Researcher: How can a small protein grip loops crowded with both positive and negative charges, beside strands that mix acidic and aromatic side chains? That is the problem posed by this site on a Streptomyces GP-PDE domain-containing protein.

The target: MYGHRGARVEEPENTLRSFRRALALGADGIELDVRVSADGHLVIIHDAAVDRTTDGTGEIAALTLAEIQSLDAGSGERIPTFEEAMEVCAGLVQIEIKAPEAVEALAERDKRIPLPEGAVITSFSRTAVESSARLMPHVPRGLITHHPGDEMLEQALDLKATWVCPELKPELTRELVDRCHAASVEVDAWPAGDREKLLRFVEIGADAVTTDYPGRVREWLGEL

The starting minibinder: MTEEELREFVRRVQEVAKEKDAKYKLMLAKDGTYYAKLLRYNPKKGRYTFVMSLDPEHFEGLR

This is the structural model for those sequences.
Amino acid sequence: MYGHRGARVEEPENTLRSFRRALALGADGIELDVRVSADGHLVIIHDAAVDRTTDGTGEIAALTLAEIQSLDAGSGERIPTFEEAMEVCAGLVQIEIKAPEAVEALAERDKRIPLPEGAVITSFSRTAVESSARLMPHVPRGLITHHPGDEMLEQALDLKATWVCPELKPELTRELVDRCHAASVEVDAWPAGDREKLLRFVEIGADAVTTDYPGRVREWLGEL
Amino acid sequence: MTEEELREFVRRVQEVAKEKDAKYKLMLAKDGTYYAKLLRYNPKKGRYTFVMSLDPEHFEGLR
């Protein structure tokens, strides 16, 4: 079970505080989002702009690390660097790539400081997953999609992805998950926001779930 | 998002804001989605400071 941007219902999303809270609540790992600053630093944020999740304004790609980290990301938290996030997320981690330039920055870092053994690189962008396969072939990768189905599995195999991360749709069936498993592809399903959805994901045989509610999901899993 | 869904979102935001001893601002993003910024008085700074953002995904049934 992955905490989506940490424990983002309880703490400011994509902050060290949110990551620590999710782990304390019993998350097995953290899902986080990476982007690249104007001066080439990997930072942890979902949106291209800082406006929604900080007290500032502007595009990440147009701000230096110093400018980004001067902002309040909620309750006195800063937007973390990737390095700061890896110190907290020392286990299972899903590293979501939002923009292609983050793959190159991550690959250059990986040459110097290897990613944790439990790391998986994920993206909605097939181009980003393909670049990850080329630049970091030793790091597992996953395709995120709104459209579960046979095409999803075909695309994952073309990308040599060992994970797919499908949104809950009628097409996300036990039969589809069984086909993924037969092809050695694991399934991380989302959103696991309520008990009914969690039970659905367990019923279909999902290998992992991503949730905004790591404490509740841990409790519900304990009742199964 | 329907008007009914927006009213329910605001009601849920008000509950969370009260629980965190905070006030909120309702925001409309450029893509037409609503979110709320929570703010709380910070005695050390003498002003309201940012606590966190909430969006309809925080609350089941409001997507």
């Amino acid at each position: 079970m992955y905490g989506h941007r940490g424990a983002r219902v309880e703490e400011p999303e994509n902050t060290l505080r949110s990551f620590r809270r999710a782990l304390a609540l019993g998350a097995d790992g953290i899902e986080l989002d990476v982007r690249v600053s104007a001066d080439g630093h990997l930072v942890i944020i979902h949106d291209a702009a800082v406006d929604r999740t900080t007290d500032g304004t502007g595009e990440i790609a147009a701000l230096t690390l110093a400018e980004i980290q001067s902002l309040d990301a909620g309750s006195g938290e800063r937007i973390p660097t990737f390095e700061e996030a890896m110190e907290v997320c020392a286990g299972l981690v899903q590293i979501e790539i939002k923009a292609p330039e983050a793959v190159e920055a991550l690959a250059e870092r990986d040459k110097r400081i290897p990613l944790p053994e439990g790391a998986v690189i994920t993206s909605f962008s097939r181009t980003a997953v393909e670049s990850s396969a080329r630049l970091m072939p030793h790091v597992p990768r996953g395709l995120i999609t709104h459209h579960p189905g046979d095409e999803m599995l075909e695309q994952a195999l073309d990308l040599k992805a060992t994970w797919v991360c499908p949104e809950l749709k009628p097409e996300l069936t036990r039969e589809l998950v069984d086909r993924c498993h037969a092809a050695s592809v694991e399934v991380d399903a989302w959103p696991a926001g309520d008990r009914e959805k969690l039970l659905r994901f367990v019923e279909i045989g999902a290998d992992a779930v991503t949730t905004d509610y790591p404490g509740r999901v841990r409790e519900w899993l304990g009742e199964l | 998002m329907t008007e009914e869904e927006l009213r329910e979102f605001v009601r849920r935001v008000q509950e969370v804001a009260k629980e965190k001893d905070a006030k909120y601002k309702l925001m409309l993003a450029k893509d037409g989605t609503y979110y709320a910024k929570l703010l709380r008085y910070n005695p050390k700074k003498g002003r309201y400071t940012f606590v966190m953002s909430l969006d309809p995904e925080h609350f089941e049934g409001l997507r």

Modeller: All structures and binding changes here are computed, not measured. Initially, the binder's third strand pairs with the backbone of target Ser75, and the following loop sets acidic side chains against target Arg8 and Arg52.

Researcher: What do the binder mutations Ser53→Ala and Leu62→Tyr do?

Modeller: Ser53, on that strand, hydrogen-bonds to target Arg52's backbone; Leu62, in the tail, has no steady partner. Predicted affinity is about unchanged, so neither is kept. The binder shifts and Tyr62 meets target Trp190, perhaps offsetting the lost bond.

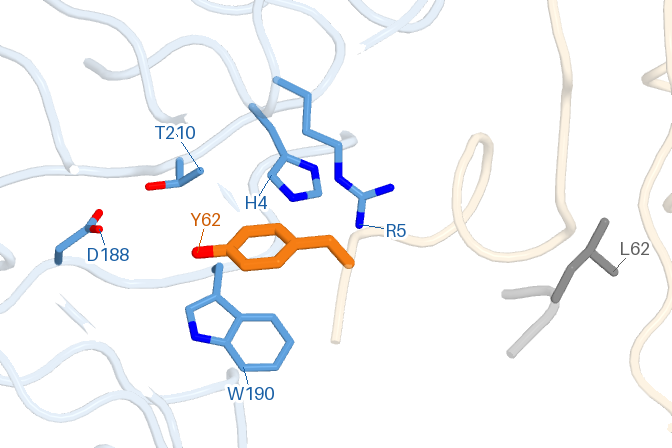
Leu62→Tyr, old binder overlaid on the new pose, with the old side chain gray, the new orange, and target residues including Trp190 blue. Only one of the repeated predictions is pictured each time, with dashes for its possible hydrogen bonds; only those that persist from model to model count as bonds in the text.

Researcher: And Phe50→Ile with Ser53→Asn?

Modeller: Phe50, on the same strand, covers target Thr53, Thr54, Ala73 and Gly74; Ser53 holds target Arg52. Predicted affinity is lower, and the starting design stays. Ile50 loses target Thr53 and Ala73, while Asn53 leaves target Arg52; either could matter.

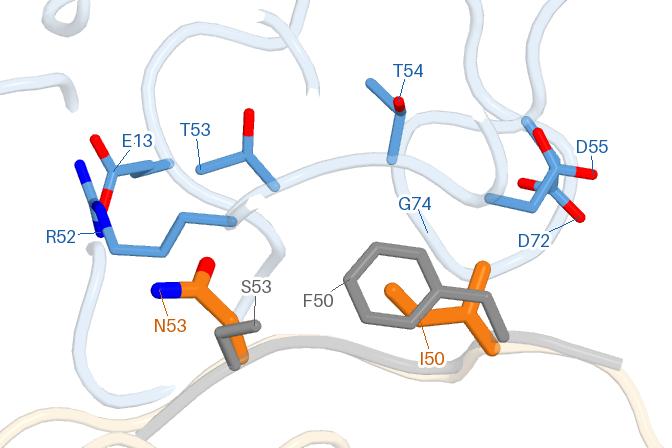
Phe50→Ile and Ser53→Asn beside target Arg52, Thr53 and Gly74.

Researcher: What about Met52→Lys and His58→Asp?

Modeller: Strand residue Met52 rests on target Glu11 and Pro12, loop residue His58 on target Arg8 and Val9. Predicted affinity is higher, making this the best design so far. Lys52 bonds to target Arg8's backbone and Asp58 forms a salt bridge with it, suggesting a better charge match.

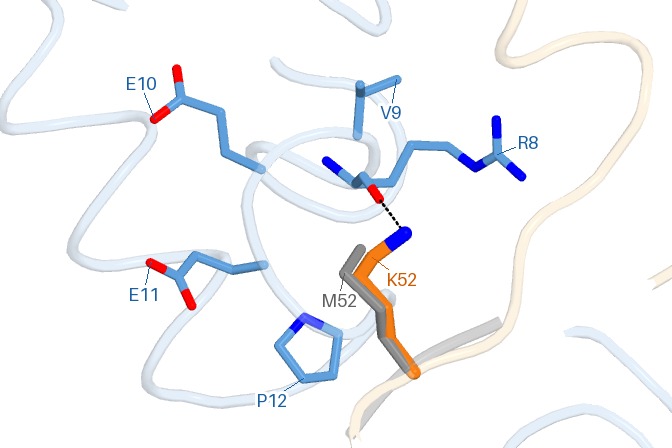
Met52→Lys beside target Arg8, Glu11 and Pro12.

Researcher: From there, Arg12→Lys, Lys52→Met and Leu62→Tyr?

Modeller: Helix residue Arg12 and Leu62 lack steady contacts; Lys52 holds target Arg8's backbone. Predicted affinity stays level, so nothing carries forward. Met52 trades that bond for contact with target Val9, and in a shifted pose Tyr62 only grazes target His4 and Trp190.

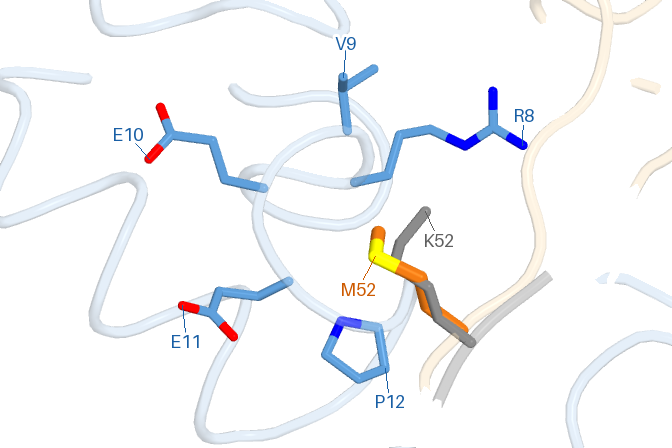
Lys52→Met beside target Arg8, Val9 and Pro12.

Researcher: Next, Lys37→His, Phe59→Trp and Glu60→Trp?

Modeller: Lys37, on the second strand, bonds to the backbones of target Asp51 and Thr54. In the tail, Phe59 is unengaged and Glu60 sits near target Asp194. With predicted affinity much the same, these are dropped. His37 still bonds to target backbone, and neither tryptophan finds a partner.

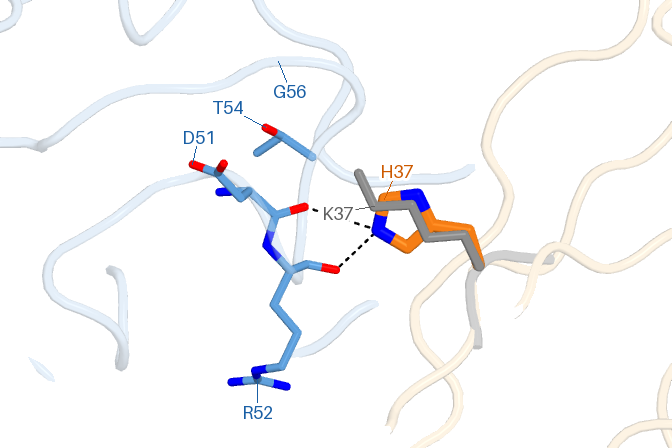
Lys37→His beside target Asp51, Arg52 and Thr54.

Researcher: How about Ala29→Arg, Lys52→Met and Leu62→Tyr?

Modeller: Ala29, on the first strand, and Leu62 touch nothing consistently; Lys52 bonds to target Arg8. This step gives higher predicted affinity and becomes the best design so far.

The binder shifts, laying Met52 along target Val9 through Pro12. Tyr62 nestles against target His4, Trp190 and Pro191 and hydrogen-bonds to target Asp212. Binder Arg63 now forms salt bridges with target Glu96 and Asp188. That seated tail probably explains the gain. The earlier step with Met52 and Tyr62 lacked Arg29 and carried Lys12, but Arg29 merely approaches the like-charged target Arg52, so its role is unclear.

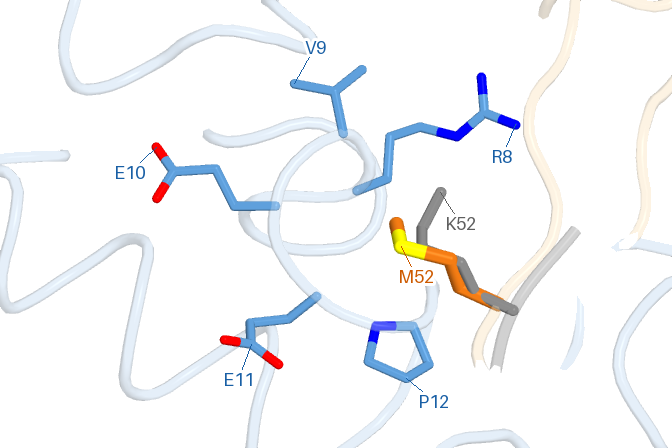
Lys52→Met along target Arg8 through Pro12.

Researcher: Then Val51→Ser, Leu54→Phe and Arg63→Asn?

Modeller: On the third strand, Val51 pairs with target Ser75 and Leu54 brushes target Val9. Arg63, besides its salt bridges, lies against target Phe124, Ile144 and Trp190. Predicted affinity is far lower. The pose moves, and neither Phe54 nor Asn63 holds a contact; asparagine, short and neutral, probably cannot replace arginine's reach and charge.

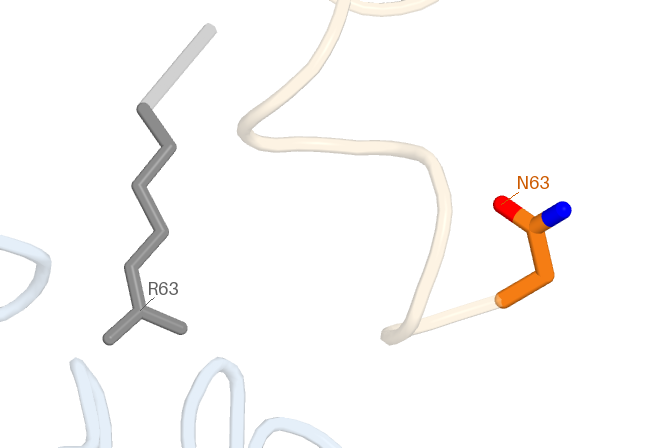
Arg63→Asn, old binder overlaid on the new pose, with no target residue near enough to draw.

Researcher: What of Phe50→Ser, Ser53→Tyr and Tyr62→Leu?

Modeller: The old residues touch target Thr53, Arg52 and Trp190, respectively, among others. The variant has far lower predicted affinity. It cannot be placed reliably, so its contacts are unknown; removing both aromatic anchors is a plausible cause.

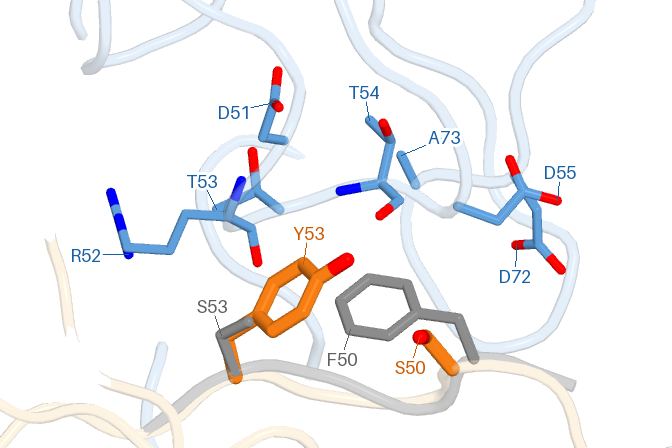
Phe50→Ser and Ser53→Tyr, overlaid on the earlier pose, near target Arg52 and Thr53.

Researcher: And Val16→Phe with Arg63→His?

Modeller: Helix residue Val16 skims target Val9, while Arg63 bridges target Glu96 and Asp188. Predicted affinity comes out far lower. Phe16 leans on target Val9, but the binder shifts and His63 disengages, probably being too short and mostly uncharged.

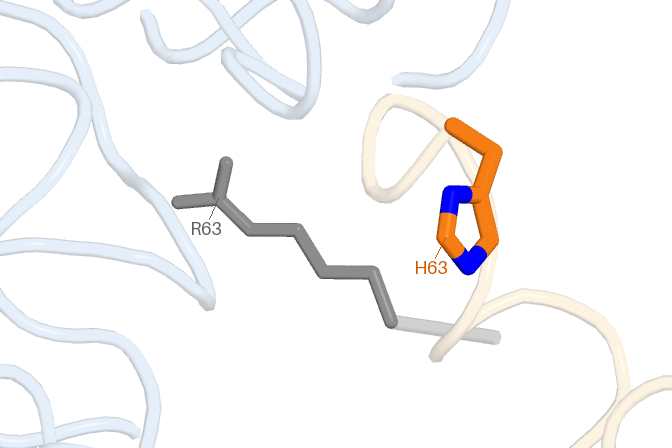
Arg63→His, old binder overlaid on the new pose, with no target residue in drawing range.

Researcher: What happens with Phe50→Tyr, Gly61→Gln and Arg63→Asn?

Modeller: Phe50 covers the target's Thr53 patch, tail residue Gly61 grazes target Arg5 and His46, and Arg63 holds the acidic pair. Again, predicted affinity is far lower. Tyr50 adds a bond to target Arg52's backbone and Gln61 brushes target Pro191, but Asn63 bonds only to target His4. The displaced tail seems the likeliest cause.

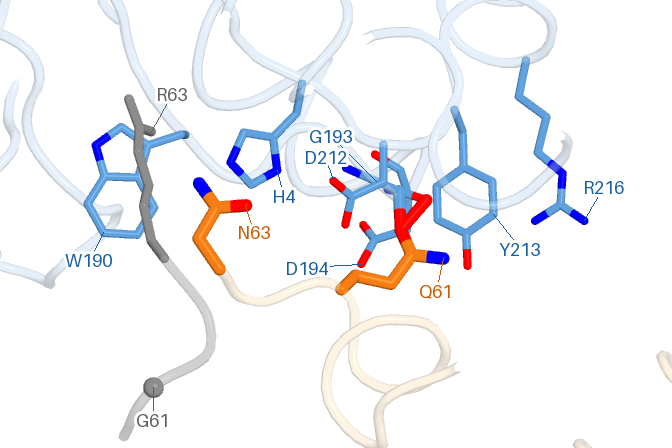
Arg63→Asn and Gly61→Gln near target His4 and Trp190, old binder overlaid on the new pose.

Researcher: On the second strand, Tyr35→Asn and Lys37→Phe?

Modeller: Tyr35 lies against target Arg52, and Lys37 bonds to the neighbouring target backbone. Far lower predicted affinity follows, with no dependable pose. Phenylalanine's side chain cannot donate hydrogen bonds and asparagine offers arginine no ring, so either may contribute.

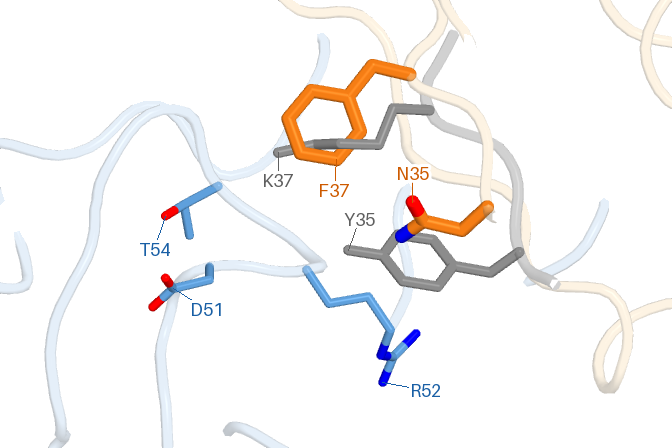
Lys37→Phe and Tyr35→Asn with target Asp51, Arg52 and Thr54.

Researcher: What about Phe50→Val, Glu57→Tyr and Glu60→Phe?

Modeller: Phe50 covers its usual patch; in the loop, Glu57 bonds to target Tyr213 and Glu60 skims target His146. Predicted affinity is lower. Val50 loses the target threonines, and Phe60 only brushes target Glu167. Tyr57 takes target His4 and Trp190 from Tyr62, suggesting the rings compete for one site.

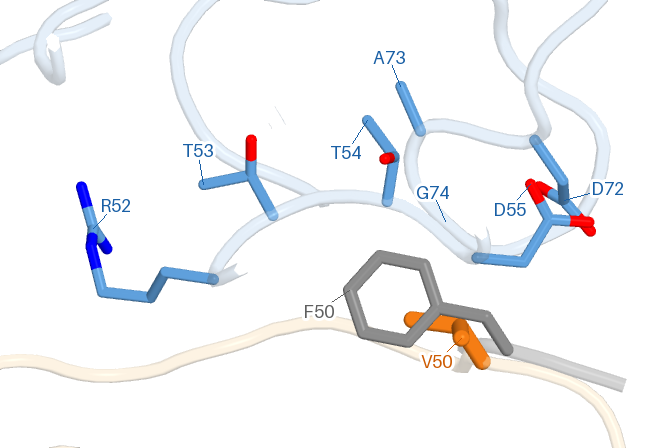
Phe50→Val beside target Thr54, Asp55 and Gly74.

Researcher: And Met27→Tyr, Met52→Lys and Tyr62→Leu?

Modeller: Met27, on the first strand, has no partner; Met52 lines target Val9 through Pro12, and Tyr62 sits against target Trp190. This step lowers predicted affinity. Lys52 regains target Arg8, but Tyr27 and Leu62 make no lasting contact and Arg63 loses its bond to target His46. The tyrosine probably helps seat the tail.

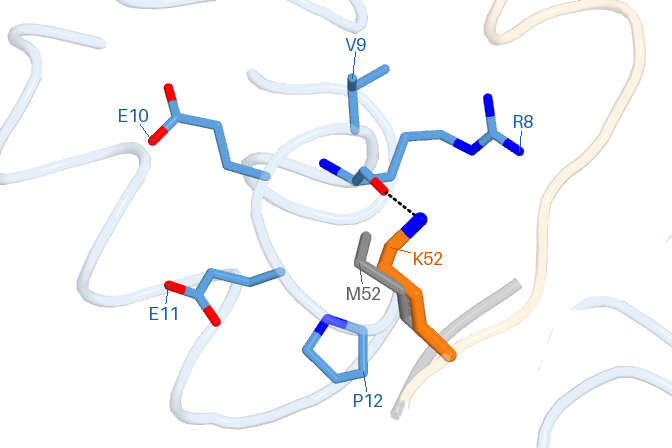
Met52→Lys near target Arg8, Glu11 and Pro12.

Researcher: Suppose Met27→Tyr and Tyr62→Leu come with Ser53→Asp?

Modeller: Met27 and Tyr62 start as before, with Ser53 bonded to target Arg52's backbone. Here predicted affinity is far lower. Tyr27 and Leu62 are unengaged. Asp53 pairs with target Arg52 but approaches target Glu13, and binder Asp55 loses target Arg8, so crowded negative charge may compound the missing ring.

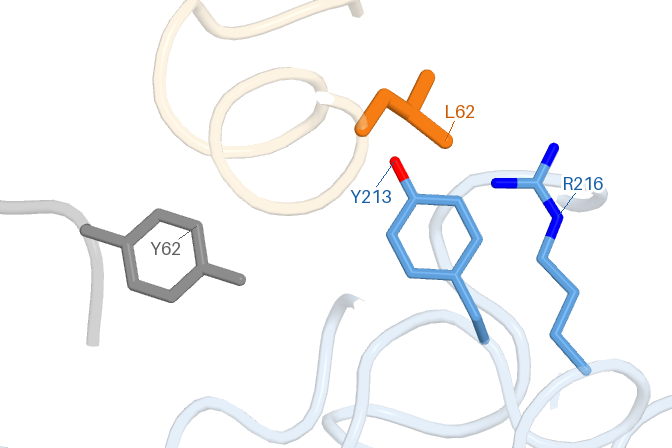
Tyr62→Leu near target Tyr213 and Arg216, old binder overlaid on the new pose.

Researcher: Then Arg12→Ile, Phe50→Tyr and Arg63→Leu?

Modeller: In the best design so far, Arg12 bonds to target Tyr213, Phe50 covers the target threonines and Arg63 holds the acidic pair. Predicted affinity ends up far lower. Tyr50 keeps the patch, but Ile12 and Leu63 lose contact as the pose moves. A hydrophobic chain alone seems insufficient at position 63.

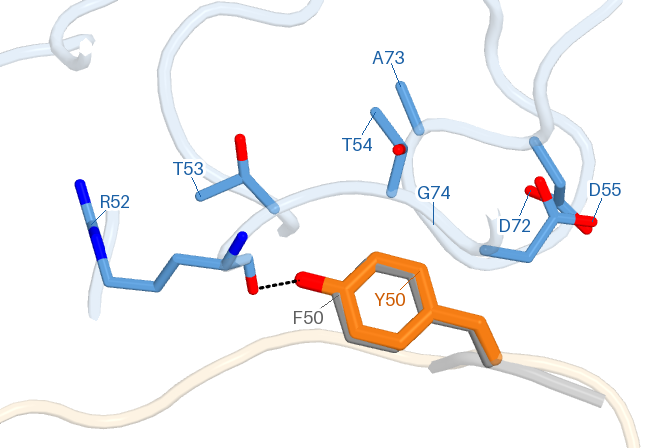
Phe50→Tyr beside target Arg52, Thr53 and Ala73.

Researcher: And Val10→Ile, Arg12→Lys and Ser53→Ala?

Modeller: Helix residue Val10 has no steady contact, Arg12 bonds to target Tyr213, and Ser53 to target Arg52's backbone. Predicted affinity is higher, and all three are kept. Ile10 stays unengaged, Lys12 grazes target Val9 and Tyr213, and Ala53 rests on target Arg52. Binder Glu57 exchanges target Tyr213 for a salt bridge with target Lys197, which may help, though the contacts single out no mutation.

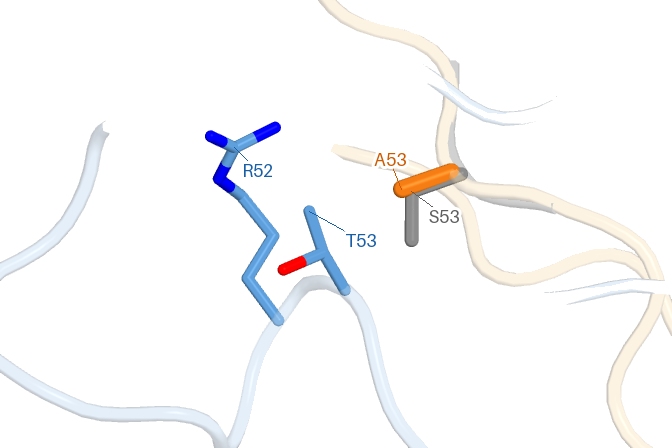
Ser53→Ala beside target Arg52 and Thr53.

Researcher: Which design is best overall?

Modeller: That one, with far higher predicted affinity than the start and a confidently modelled interface. It carries Val10→Ile, Arg12→Lys, Ala29→Arg, Ser53→Ala, His58→Asp and Leu62→Tyr.

Its sequence: MTEEELREFIRKVQEVAKEKDAKYKLMLRKDGTYYAKLLRYNPKKGRYTFVMALDPEDFEGYR

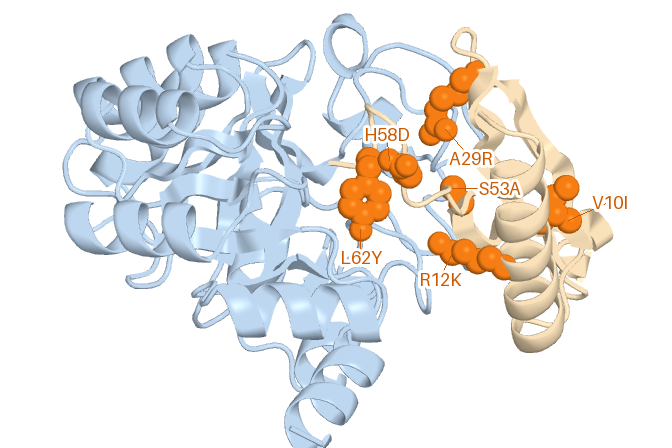
The final complex, target pale blue and binder pale orange, with side chains that differ from the start as orange spheres.

Researcher: So what does this target want from a binder?

Modeller: The predictions favor an anchored tail: a long, positive Arg63 reaching target Glu96 and Asp188, and Tyr62 offering a ring to target Trp190 and a hydrogen bond to target Asp212. Along the sheet, they favor aromatic Phe50, backbone pairing with target Ser75, flexible Met52 once the tail is seated, and a small residue at 53. Binder Tyr35, Lys37 and Asp55 supply a ring, a hydrogen-bond donor and a negative charge around target Arg52.

They disfavor shorter, neutral residues at 63, leucine at 62, nonaromatic residues at 50, larger or acidic ones at 53, a competing ring at 57, and replacing Tyr35 and Lys37 together. Because the mutations came in groups, each single-position preference remains an inference.